Reading an antibody interface on a Bacteroidota carboxypeptidase-like regulatory domain

The target is a carboxypeptidase-like regulatory domain-containing protein from Bacteroidota; the sequence shown may be only one domain of it. The binder is an antibody Fv, a heavy and a light variable domain, and its residues are counted straight along each chain.

Target sequence: MKKLLYIFLFISFSAVSFSGNSDKEKKVIATTQKTLAGKITDVTGESIAGAKITINETGETFFADLEGNFKLTVKTDKVYSISINTIGFQPLEVKSNTLSLFSDLSLKELN
Starting binder, heavy and light: VH: EVQLVESGGGLVQPGGSLRLSCAASGFSVSSRAIHWVRQAPGKGLEWVASIFASVDVTSYADSVKGRFTISADTSKNTAYLQMNSLRAEDTAVYYCARQQNNSFAYWGQGTLVTVSS VL: DIQMTQSPSSLSASVGDRVTITCRASQSVNDKLAWYQQKPGKAPKLLIYSADKLASGVPSRFSGSRSGTDFTLTISSLQPEDFATYYCQQYKDLPVTFGQGTKVEIK

Folding the sequences together gives this model.
């Protein structure tokens, strides 16, 4: 709520939430996020542990677990480029709008 | 061999509750996304809910949000669908399915839920 | 939500016929489309994923193709065991959605 306003001087003008837009729910919108989850595998379907997943535009980084499972959040305000990298495999780059909530992603071995 | 076996269906009155089970074998229930899909008698397929337990992600169809809860118990290697506030339109065969290559590659045999007065 | 529209709703065919079933997505699903076969009293069985990739153990007489938002399942030479209902499914976005089904009957 408007906590600080209460403090005080709230002045009893209660809540003019203003100026800022930030009211509230605002930011708002443009900051709506979605969760993406899935599994990183090689081309045979075997899990790849520990791949690094980066949202290129923000530098945010996530990691797949020991079974290749991942979870990440990404804003929905535009299309982001997401890189998946791990030792021994070619990098994979995908666009955030091509991923579903549960995406299986295959990496090709180097060479 | 990957297998899924549903159980827990039955006859229930409107407003009642049931818990469906999806017992998995040949893989860990937490290692792949598990989906519940239902089919009303004589009708097509409708996605209901999904869980990817190892990363604690769930999702629900709008028609069941707030009434159904999907979960998994790794120690029993079983996924569950808790269905509350059941309605006649929830009458269906309920299948669980496991994702592979982004599609539903493995299905159980289904369990029938009938919601009727 | 992405709506999937199948046609025809049913068809009759003879063993040996070439059968085509179409599915149209209400918006782009890229190649995130699957085809399933379902026989009465049984669970669906995955035939095709990624629009045109054959699932493990599925006979080569089944094939899938894509043109934009239009997808086709083809059975090149219908066999007695192919009489069933077929569903397309998009899995690009949640909710994943299925077509209403196409029943293939023996003539």
């Amino acid at each position: 709520m408007k906590k600080l306003l209460y403090i005080f001087l709230f002045i009893s003008f209660s809540a003019v939430s203003f100026s800022g837009n930030s009211d509230k729910e605002k930011k708002v919108i443009a900051t709506t996020q979605k969760t993406l989850a899935g599994k990183i595998t090689d081309v045979t379907g075997e899990s790849i542990a520990g791949a690094k997943i980066t949202i290129n535009e923000t530098g945010e980084t996530f990691f797949a677990d020991l079974e290749g499972n991942f979870k990440l959040t990404v804003k929905t305000d535009k299309v982001y480029s997401i890189s998946i990298n791990t030792i021994g495999f070619q990098p994979l780059e995908v666009k955030s709008n091509t991923l579903s909530l549960f995406s299986d992603l295959s990496l090709k071995e180097l060479n | 061999e990957v297998q899924l076996v549903e159980s827990g269906g039955g006859l229930v009155q409107p407003g009642g509750s049931l818990r469906l089970s999806c017992a998995a074998s040949g893989f860990s229930v937490s290692s792949r996304a598990i989906h519940w899909v239902r089919q009303a008698p004589g009708k097509g397929l409708e996605w209901v809910a999904s869980i990817f337990a190892s990363v604690d992600v769930t999702s629900y169809a709008d028609s069941v949000k707030g009434r159904f809860t999907i979960s998994a118990d790794t120690s029993k290697n079983t996924a569950y669908l808790q269905m509350n506030s059941l309605r006649a339109e929830d009458t269906a065969v309920y299948y669980c399915a496991r994702q592979q290559n982004n599609s539903f590659a493995y299905w159980g045999q289904g369990t029938l839920v009938t919601v009727s007065s | 939500d992405i709506q999937m529209t199948q046609s025809p709703s049913s068809l009759s065919a003879s063993v040996g016929d070439r059968v085509t079933i179409t599915c149209r997505a209400s918006q782009s699903v890229n190649d995130k489309l699957a085809w399933y076969q379902q026989k009465p009293g049984k669970a669906p069985k995955l035939l095709i994923y990624s629009a045109d990739k054959l699932a493990s153990g599925v006979p080569s007489r089944f094939s899938g193709s894509r043109s934009g938002t239009d997808f086709t399942l083809t059975i090149s030479s219908l066999q007695p065991e192919d009489f069933a209902t077929y569903y397309c499914q998009q899995y690009k976005d949640l909710p994943v959605t299925f077509g209403q089904g196409t029943k293939v009957e023996i003539k």

The site is mostly strand surface with loops beside it. Target Phe102 offers a broad greasy face, helped by Ala37, Gly38 and Leu101. Around it lie polar and charged groups: Lys39, Asp65, Glu67, Asn69 and Asp104. At the start, heavy Phe52 and Val57 cover the greasy part, heavy Ser54 bonds to Asn69, heavy Asn101 and Asn102 hold Asp104, and light Leu94 rests on Leu101.

The structures are computed, and every verdict on binding is a prediction drawn from a modelled interface, not a measurement. Each round tests replacements on the baseline, the best design so far; a round that ranks higher supplies the next baseline.

1. What if two neighbours in CDR-H2 both shrink, by heavy F52V/S54A? Phe52 lies against target Ala37, Gly38, Asn69 and Phe102, while Ser54 hydrogen-bonds to Asn69.
Result: predicted affinity falls sharply, and the starting design stays the baseline. The model places neither new residue confidently, so their contacts can't be read. A likely reason is lost bulk at 52 and a lost hydroxyl at 54, but the pair can't be separated.

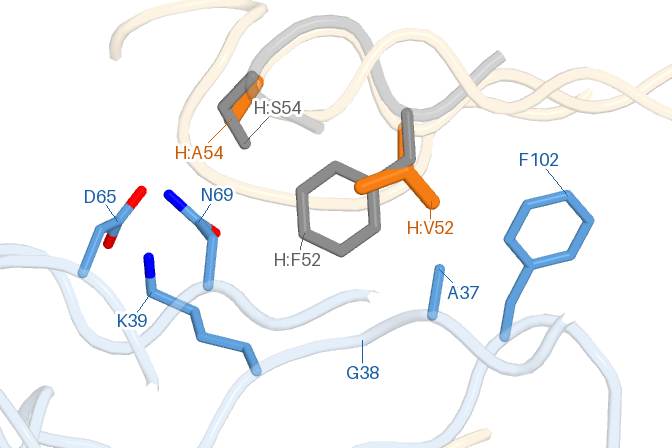
Heavy F52V/S54A, with old side chains in gray, new ones in orange and target Ala37, Gly38, Lys39, Asp65, Asn69 and Phe102 in blue. These views use one predicted model apiece and draw its polar contacts as dashes; the discussion ignores those that don't recur across predictions.

2. Does the negative charge at heavy 56 matter? The replacement is D56N, in CDR-H2, where Asp56 only grazes target Lys71.
Result: predicted affinity holds level, and the baseline stays. Asn56 grazes Lys71 just as lightly, though neighbouring Val55 loses its contact with target Phe70. The touch on Lys71 is probably too slight for the charge to count.

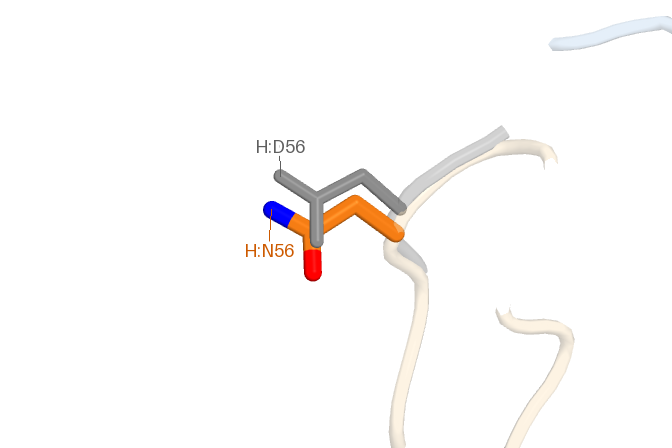
Heavy D56N, with no target residue close enough to be drawn.

3. What if the same two CDR-H2 positions change differently, by heavy F52L/S54G? As before, Phe52 covers Ala37, Gly38, Asn69 and Phe102, and Ser54 bonds to Asn69.
Result: predicted affinity rises, and this design becomes the baseline. Leu52 keeps Ala37, Gly38 and Phe102, while Gly54 merely brushes Asp65 and Asn69. Nearby, heavy Ser30 gains hydrogen bonds to Glu67 and, through its backbone, to Asn69; heavy Ser31 now meets Glu67. Leucine probably stays large and greasy enough for Phe102, but this round can't say which replacement helps.

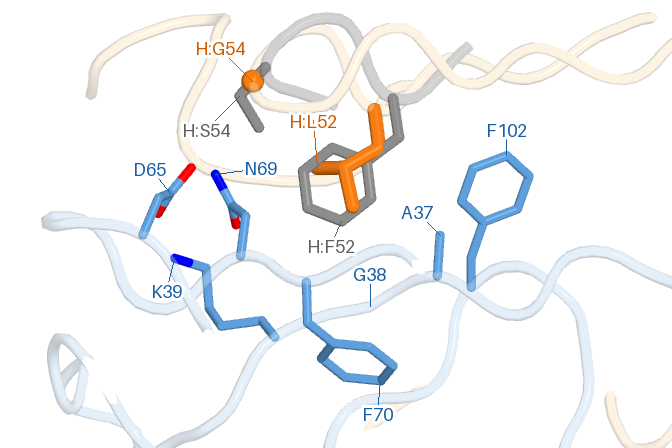
Heavy F52L/S54G beside target Ala37, Gly38, Lys39, Asp65, Asn69, Phe70 and Phe102.

4. Can CDR-H3 take a ring and a charge, by heavy Q100Y/N101D? Gln100 skims target Gly45 and Asp104, and Asn101 makes a backbone hydrogen bond to Asp104.
Result: the pair is expected to hurt badly, so the baseline stays. Tyr100 and Asp101 both just skim Asp104, the backbone bond is gone, and heavy Gln99 loses its own bond to Asp104 while gaining contact with Phe102. Setting a negative Asp101 near a negative Asp104 is a plausible cause, though Tyr100 may share the blame.

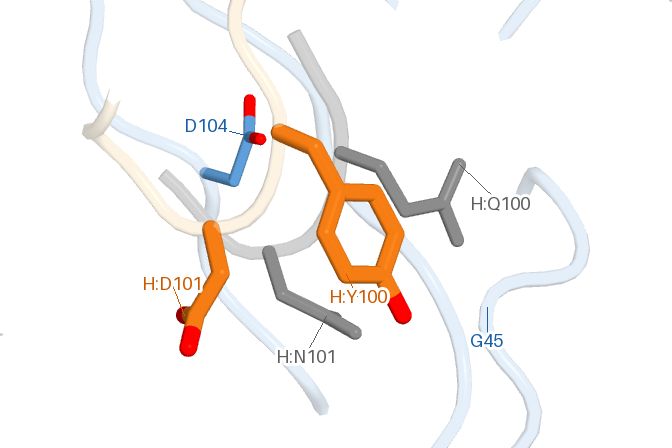
Heavy Q100Y/N101D beside target Gly45 and Asp104.

5. Would a greasier residue at heavy 58 make a difference? The replacement is T58V, in CDR-H2, where Thr58 lightly touches target Leu101 and Phe102.
Result: no real change is predicted, and the baseline stays. Val58 touches the same two residues just as lightly. The two side chains are close in size, and the position seems to sit at the margin of the contact.

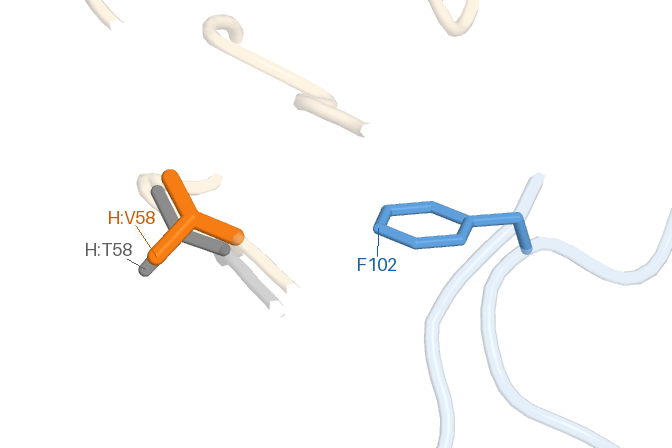
Heavy T58V beside target Phe102.

6. What follows from trimming two loops at once, by heavy S28G/Q99N? Ser28, in CDR-H1, grazes target Glu67. Gln99, in CDR-H3, hydrogen-bonds to the backbone of Phe102 and to Asp104.
Result: predicted affinity drops steeply, and the baseline stays. Gly28 has no steady contact. Asn99 keeps the bond to Phe102 but not the one to Asp104, and heavy Asn101 and Asn102 lose their backbone bonds there too. Asparagine is shorter than glutamine, which may be why Asp104 slips away, but the replacements came together.

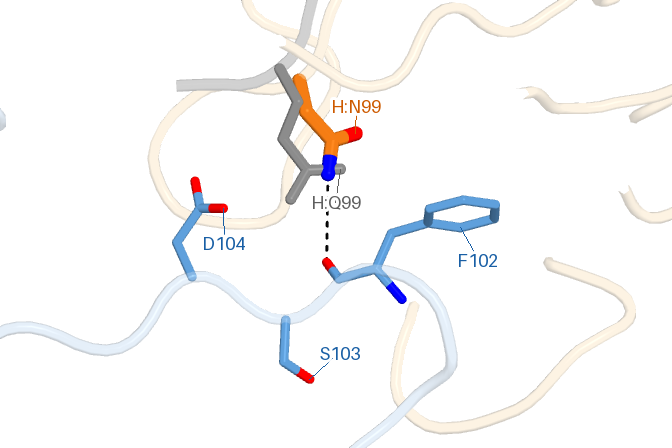
Heavy Q99N beside target Phe102, Ser103 and Asp104.

7. Does light 92 need its lysine? The replacement is K92N, in CDR-L3, where Lys92 brushes target Asn97 and Ser100.
Result: predicted affinity is essentially unchanged, and the baseline stays. Asn92 gains a backbone hydrogen bond to Ser100, and light Lys32 gains one to the backbone of Thr98. The contacts don't explain why these additions bring no benefit.

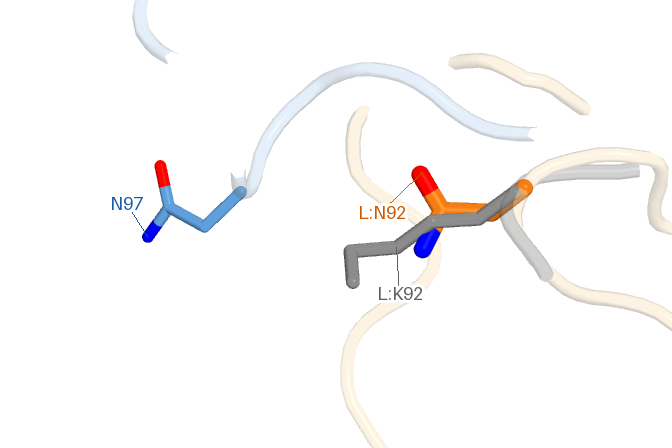
Light K92N beside target Asn97.

8. What does an aromatic ring do at light 94? The replacement is L94Y, in CDR-L3, where Leu94 rests on target Leu101 and Phe102.
Result: predicted affinity rises by a wide margin, and this design becomes the baseline. Tyr94 meets the same two residues, so the contact list alone doesn't account for the gain. A larger, aromatic side chain probably suits this greasy patch better.

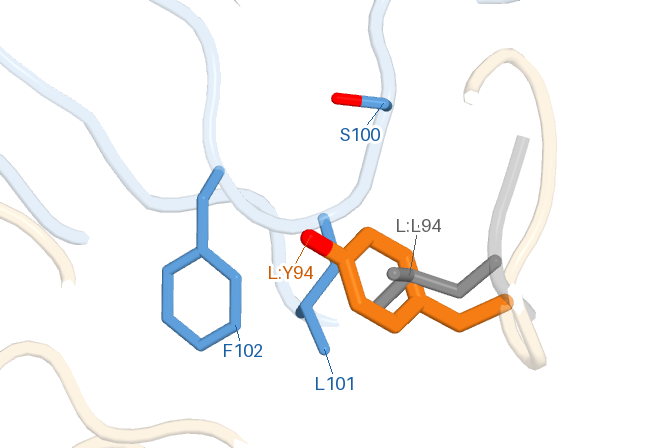
Light L94Y beside target Ser100, Leu101 and Phe102.

9. Can a greasy side chain stand in at heavy 102? The replacement is N102L, in CDR-H3. Asn102 holds target Asp104 through its backbone, and its side chain bonds to the backbone of Asp104.
Result: the change is expected to hurt badly, and the baseline stays. Leu102 keeps the backbone bond and adds contact with Ser103, but the side-chain bond is lost. Leucine has no polar group to make it, a likely part of the cost.

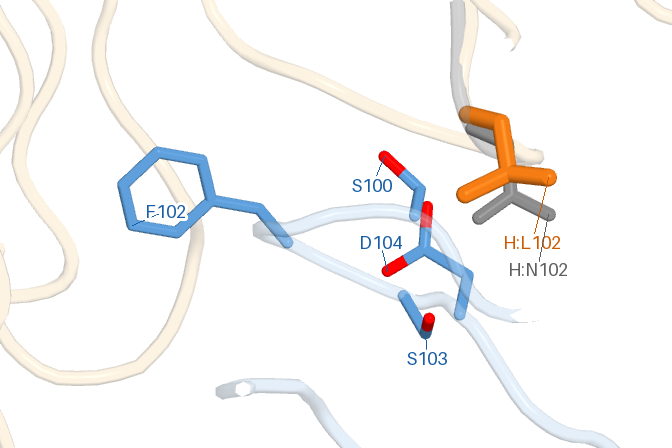
Heavy N102L beside target Ser100, Phe102, Ser103 and Asp104.

10. Would a positive charge at heavy 102 pair with the acidic Asp104? The replacement is N102R, in place of an Asn102 that bonds to Asp104 through both backbone and side chain.
Result: predicted affinity falls far below the baseline, which stays. Arg102 bonds instead to the backbone of target Thr98 and touches Ser103, keeping only its backbone bond to Asp104. Heavy Leu52 and Gln99 also lose contacts, with Asn69 and Asp104. Arginine is probably too long for a place that asparagine fills.

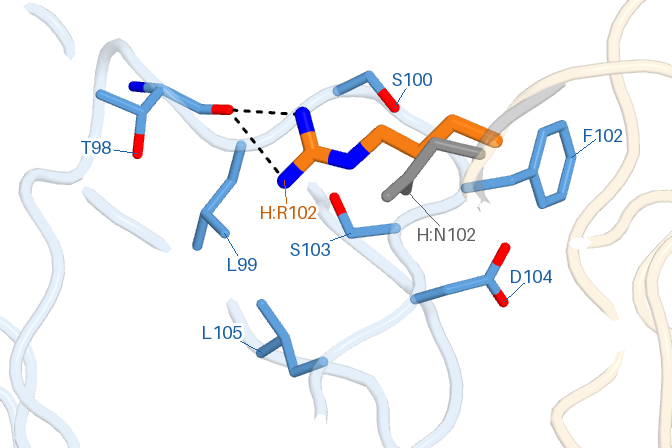
Heavy N102R beside target Thr98, Leu99, Ser100, Phe102, Ser103, Asp104 and Leu105.

11. What about a rigid residue at heavy 102? The replacement is N102P, again removing the Asn102 that bonds twice to Asp104.
Result: predicted affinity falls, and the baseline stays. Pro102 still touches Asp104 but makes neither hydrogen bond, and heavy Gln99 loses its packing there. Proline's side chain has no polar group, which fits the loss.

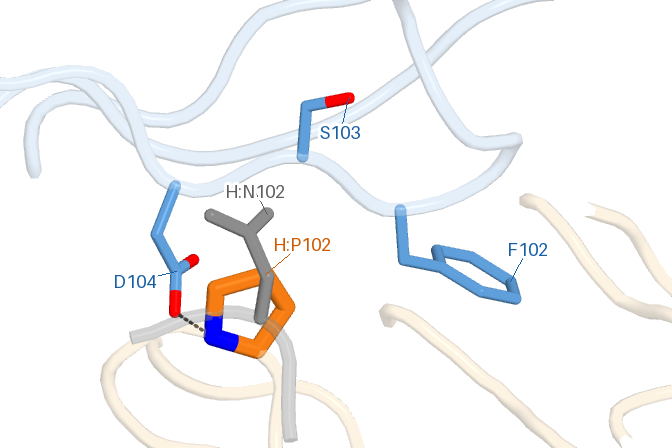
Heavy N102P beside target Phe102, Ser103 and Asp104.

12. How does the light chain respond to N30D/Y94L? Asn30, in CDR-L1, grazes target Asn97 and Thr98, and Tyr94 covers Leu101 and Phe102.
Result: the pair is expected to hurt, and the baseline stays. Asp30 grazes only Thr98, and Leu94 reaches Leu101 but not Phe102, despite a new backbone bond from light Lys92 to Ser100. Losing the aromatic ring is a likely factor, though Asp30 can't be cleared.

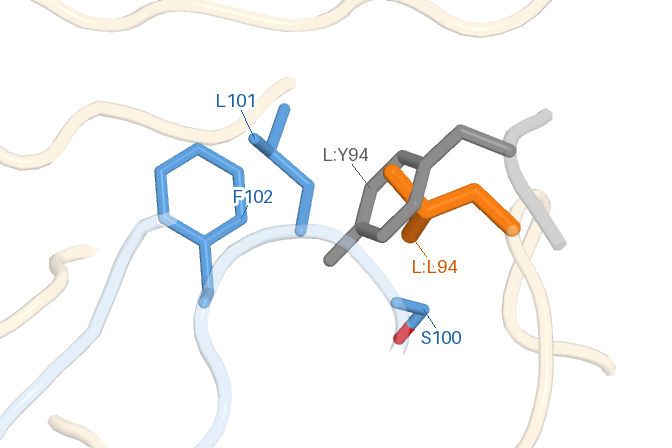
Light Y94L beside target Ser100, Leu101 and Phe102.

13. Does a negative charge at heavy 28 disturb the acidic Glu67? The replacement is S28E, in CDR-H1, where Ser28 only skims Glu67.
Result: predicted affinity stays about where it was, as does the baseline. Glu28 has no steady target contact. With like charges and so light a touch to begin with, there was probably little to lose.

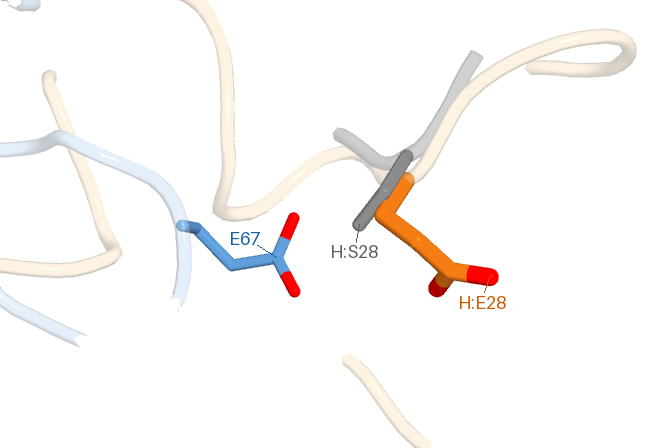
Heavy S28E beside target Glu67.

14. Can both chains take smaller side chains, by heavy N102S and light Y94I? Asn102 bonds twice to Asp104, and Tyr94 covers Leu101 and Phe102.
Result: predicted affinity falls, and the baseline stays. Ser102 keeps both hydrogen bonds but not the packing on Asp104. Ile94 keeps Leu101 and loses Phe102. Light Lys92 gains a backbone bond to Ser100, while heavy Ser30 loses its bond to Glu67. Reduced size may matter at either position; the round can't apportion it.

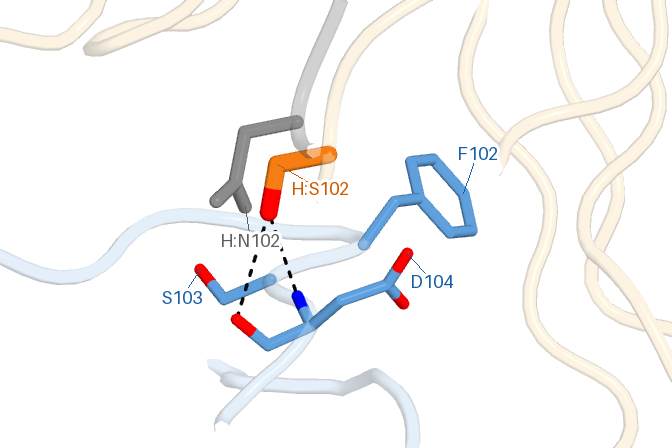
Heavy N102S beside target Phe102, Ser103 and Asp104.

15. Would a polar ring serve at heavy 102? The replacement is N102H, for the Asn102 that bonds to Asp104 through backbone and side chain.
Result: a large drop in affinity is predicted, and the baseline stays. His102 keeps both bonds and the packing on Asp104, and adds Ser103. The contacts don't explain the drop; the ring's extra bulk is one possibility.

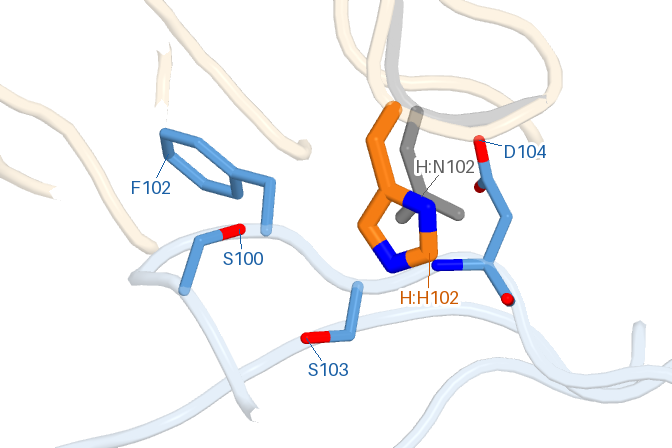
Heavy N102H beside target Ser100, Phe102, Ser103 and Asp104.

16. Can heavy 51 carry a charge? The replacement is I51R, in CDR-H2, where Ile51 hardly reaches target Phe102.
Result: predicted affinity neither gains nor loses noticeably, and the baseline stays. Arg51 touches Phe102 as faintly as before, so the position probably has little say in binding.

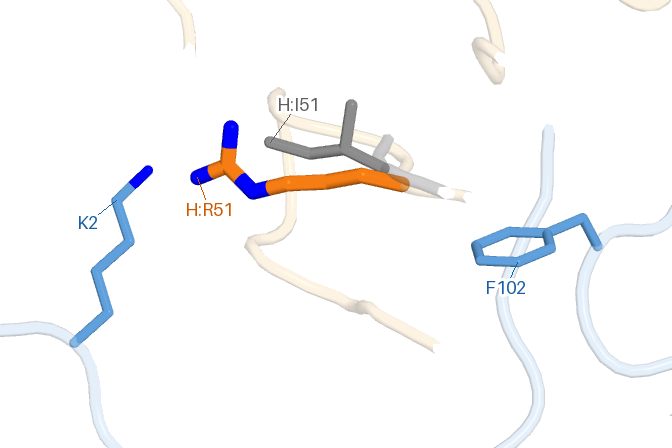
Heavy I51R beside target Lys2 and Phe102.

17. What does a hydroxyl at heavy 54 do now that Leu52 is in place? The replacement is G54S, which brings back the starting residue where Gly54 only brushes target Asp65 and Asn69.
Result: predicted affinity rises, and this design becomes the baseline. Ser54 hydrogen-bonds to both Asp65 and Asn69. Heavy Ser31 gains a backbone bond to Asn69 as Ser30 loses its own. Serine's small polar side chain, which glycine lacks, probably accounts for the gain.

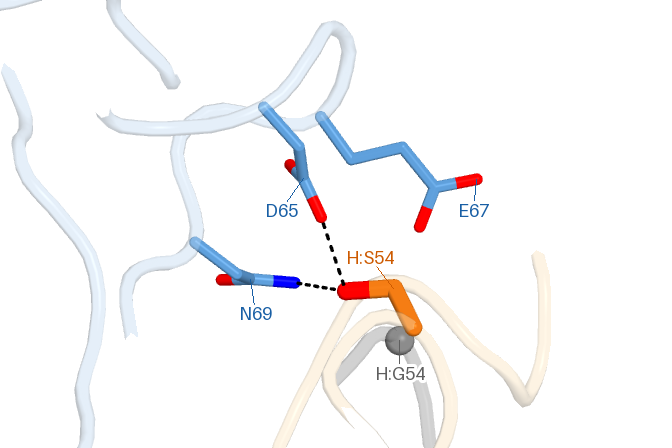
Heavy G54S beside target Asp65, Glu67 and Asn69.

18. Is there room for a hydroxyl at heavy 33? The replacement is A33S, in CDR-H1, where Ala33 lies against target Phe102.
Result: predicted affinity is about the same, and the baseline stays. Ser33 keeps the contact with Phe102. Both side chains are small, which probably explains the tolerance.

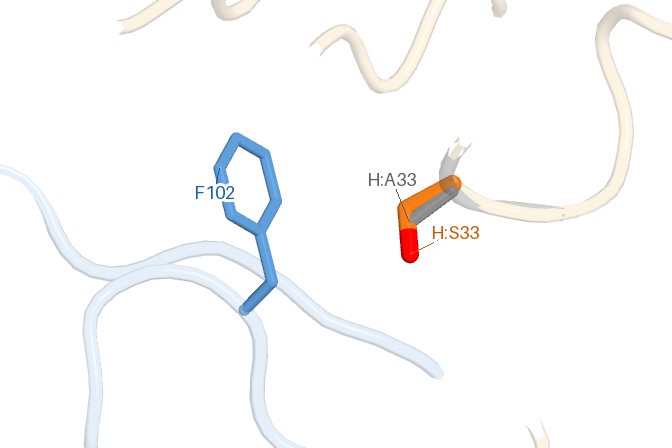
Heavy A33S beside target Phe102.

The best design overall is therefore the baseline from round 17. It differs from the start by heavy F52L and light L94Y, and its predicted affinity is far higher.

Final binder, heavy and light: VH: EVQLVESGGGLVQPGGSLRLSCAASGFSVSSRAIHWVRQAPGKGLEWVASILASVDVTSYADSVKGRFTISADTSKNTAYLQMNSLRAEDTAVYYCARQQNNSFAYWGQGTLVTVSS VL: DIQMTQSPSSLSASVGDRVTITCRASQSVNDKLAWYQQKPGKAPKLLIYSADKLASGVPSRFSGSRSGTDFTLTISSLQPEDFATYYCQQYKDYPVTFGQGTKVEIK

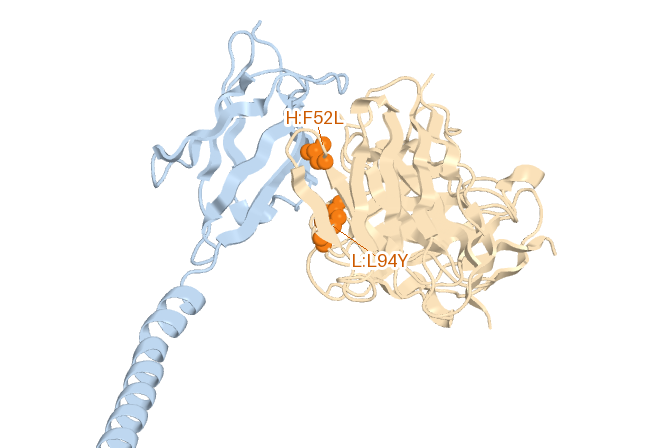
The whole final complex, target pale blue and binder pale orange, with side chains that differ from the start as orange spheres.

What does this target want from a binder? The predictions favor a greasy cover over Phe102 and Leu101, ringed by small polar groups. At light 94, tyrosine is preferred: it beats leucine directly, and both rounds that remove it lose ground, though each carries a second replacement. At heavy 52, leucine works well. Round 17 shows serine beating glycine at 54, which hints that Leu52 drove the gain in round 3, but F52L was never tried alone. Valine there appears only in a failed pair.

At heavy 54, a small hydroxyl side chain suits Asp65 and Asn69. At heavy 102, keep asparagine: leucine, arginine, proline and histidine all lose alone, and serine loses alongside a light-chain change. Keeping the hydrogen bonds to Asp104 isn't enough, as histidine shows. Gln99 and Asn101 also hold Asp104 and look worth keeping, though they were changed only in pairs. Avoid adding negative charge beside Asp104.

Heavy 28, 33, 51, 56 and 58 and light 92 each accept the single replacement tried, so they offer freedom more than affinity.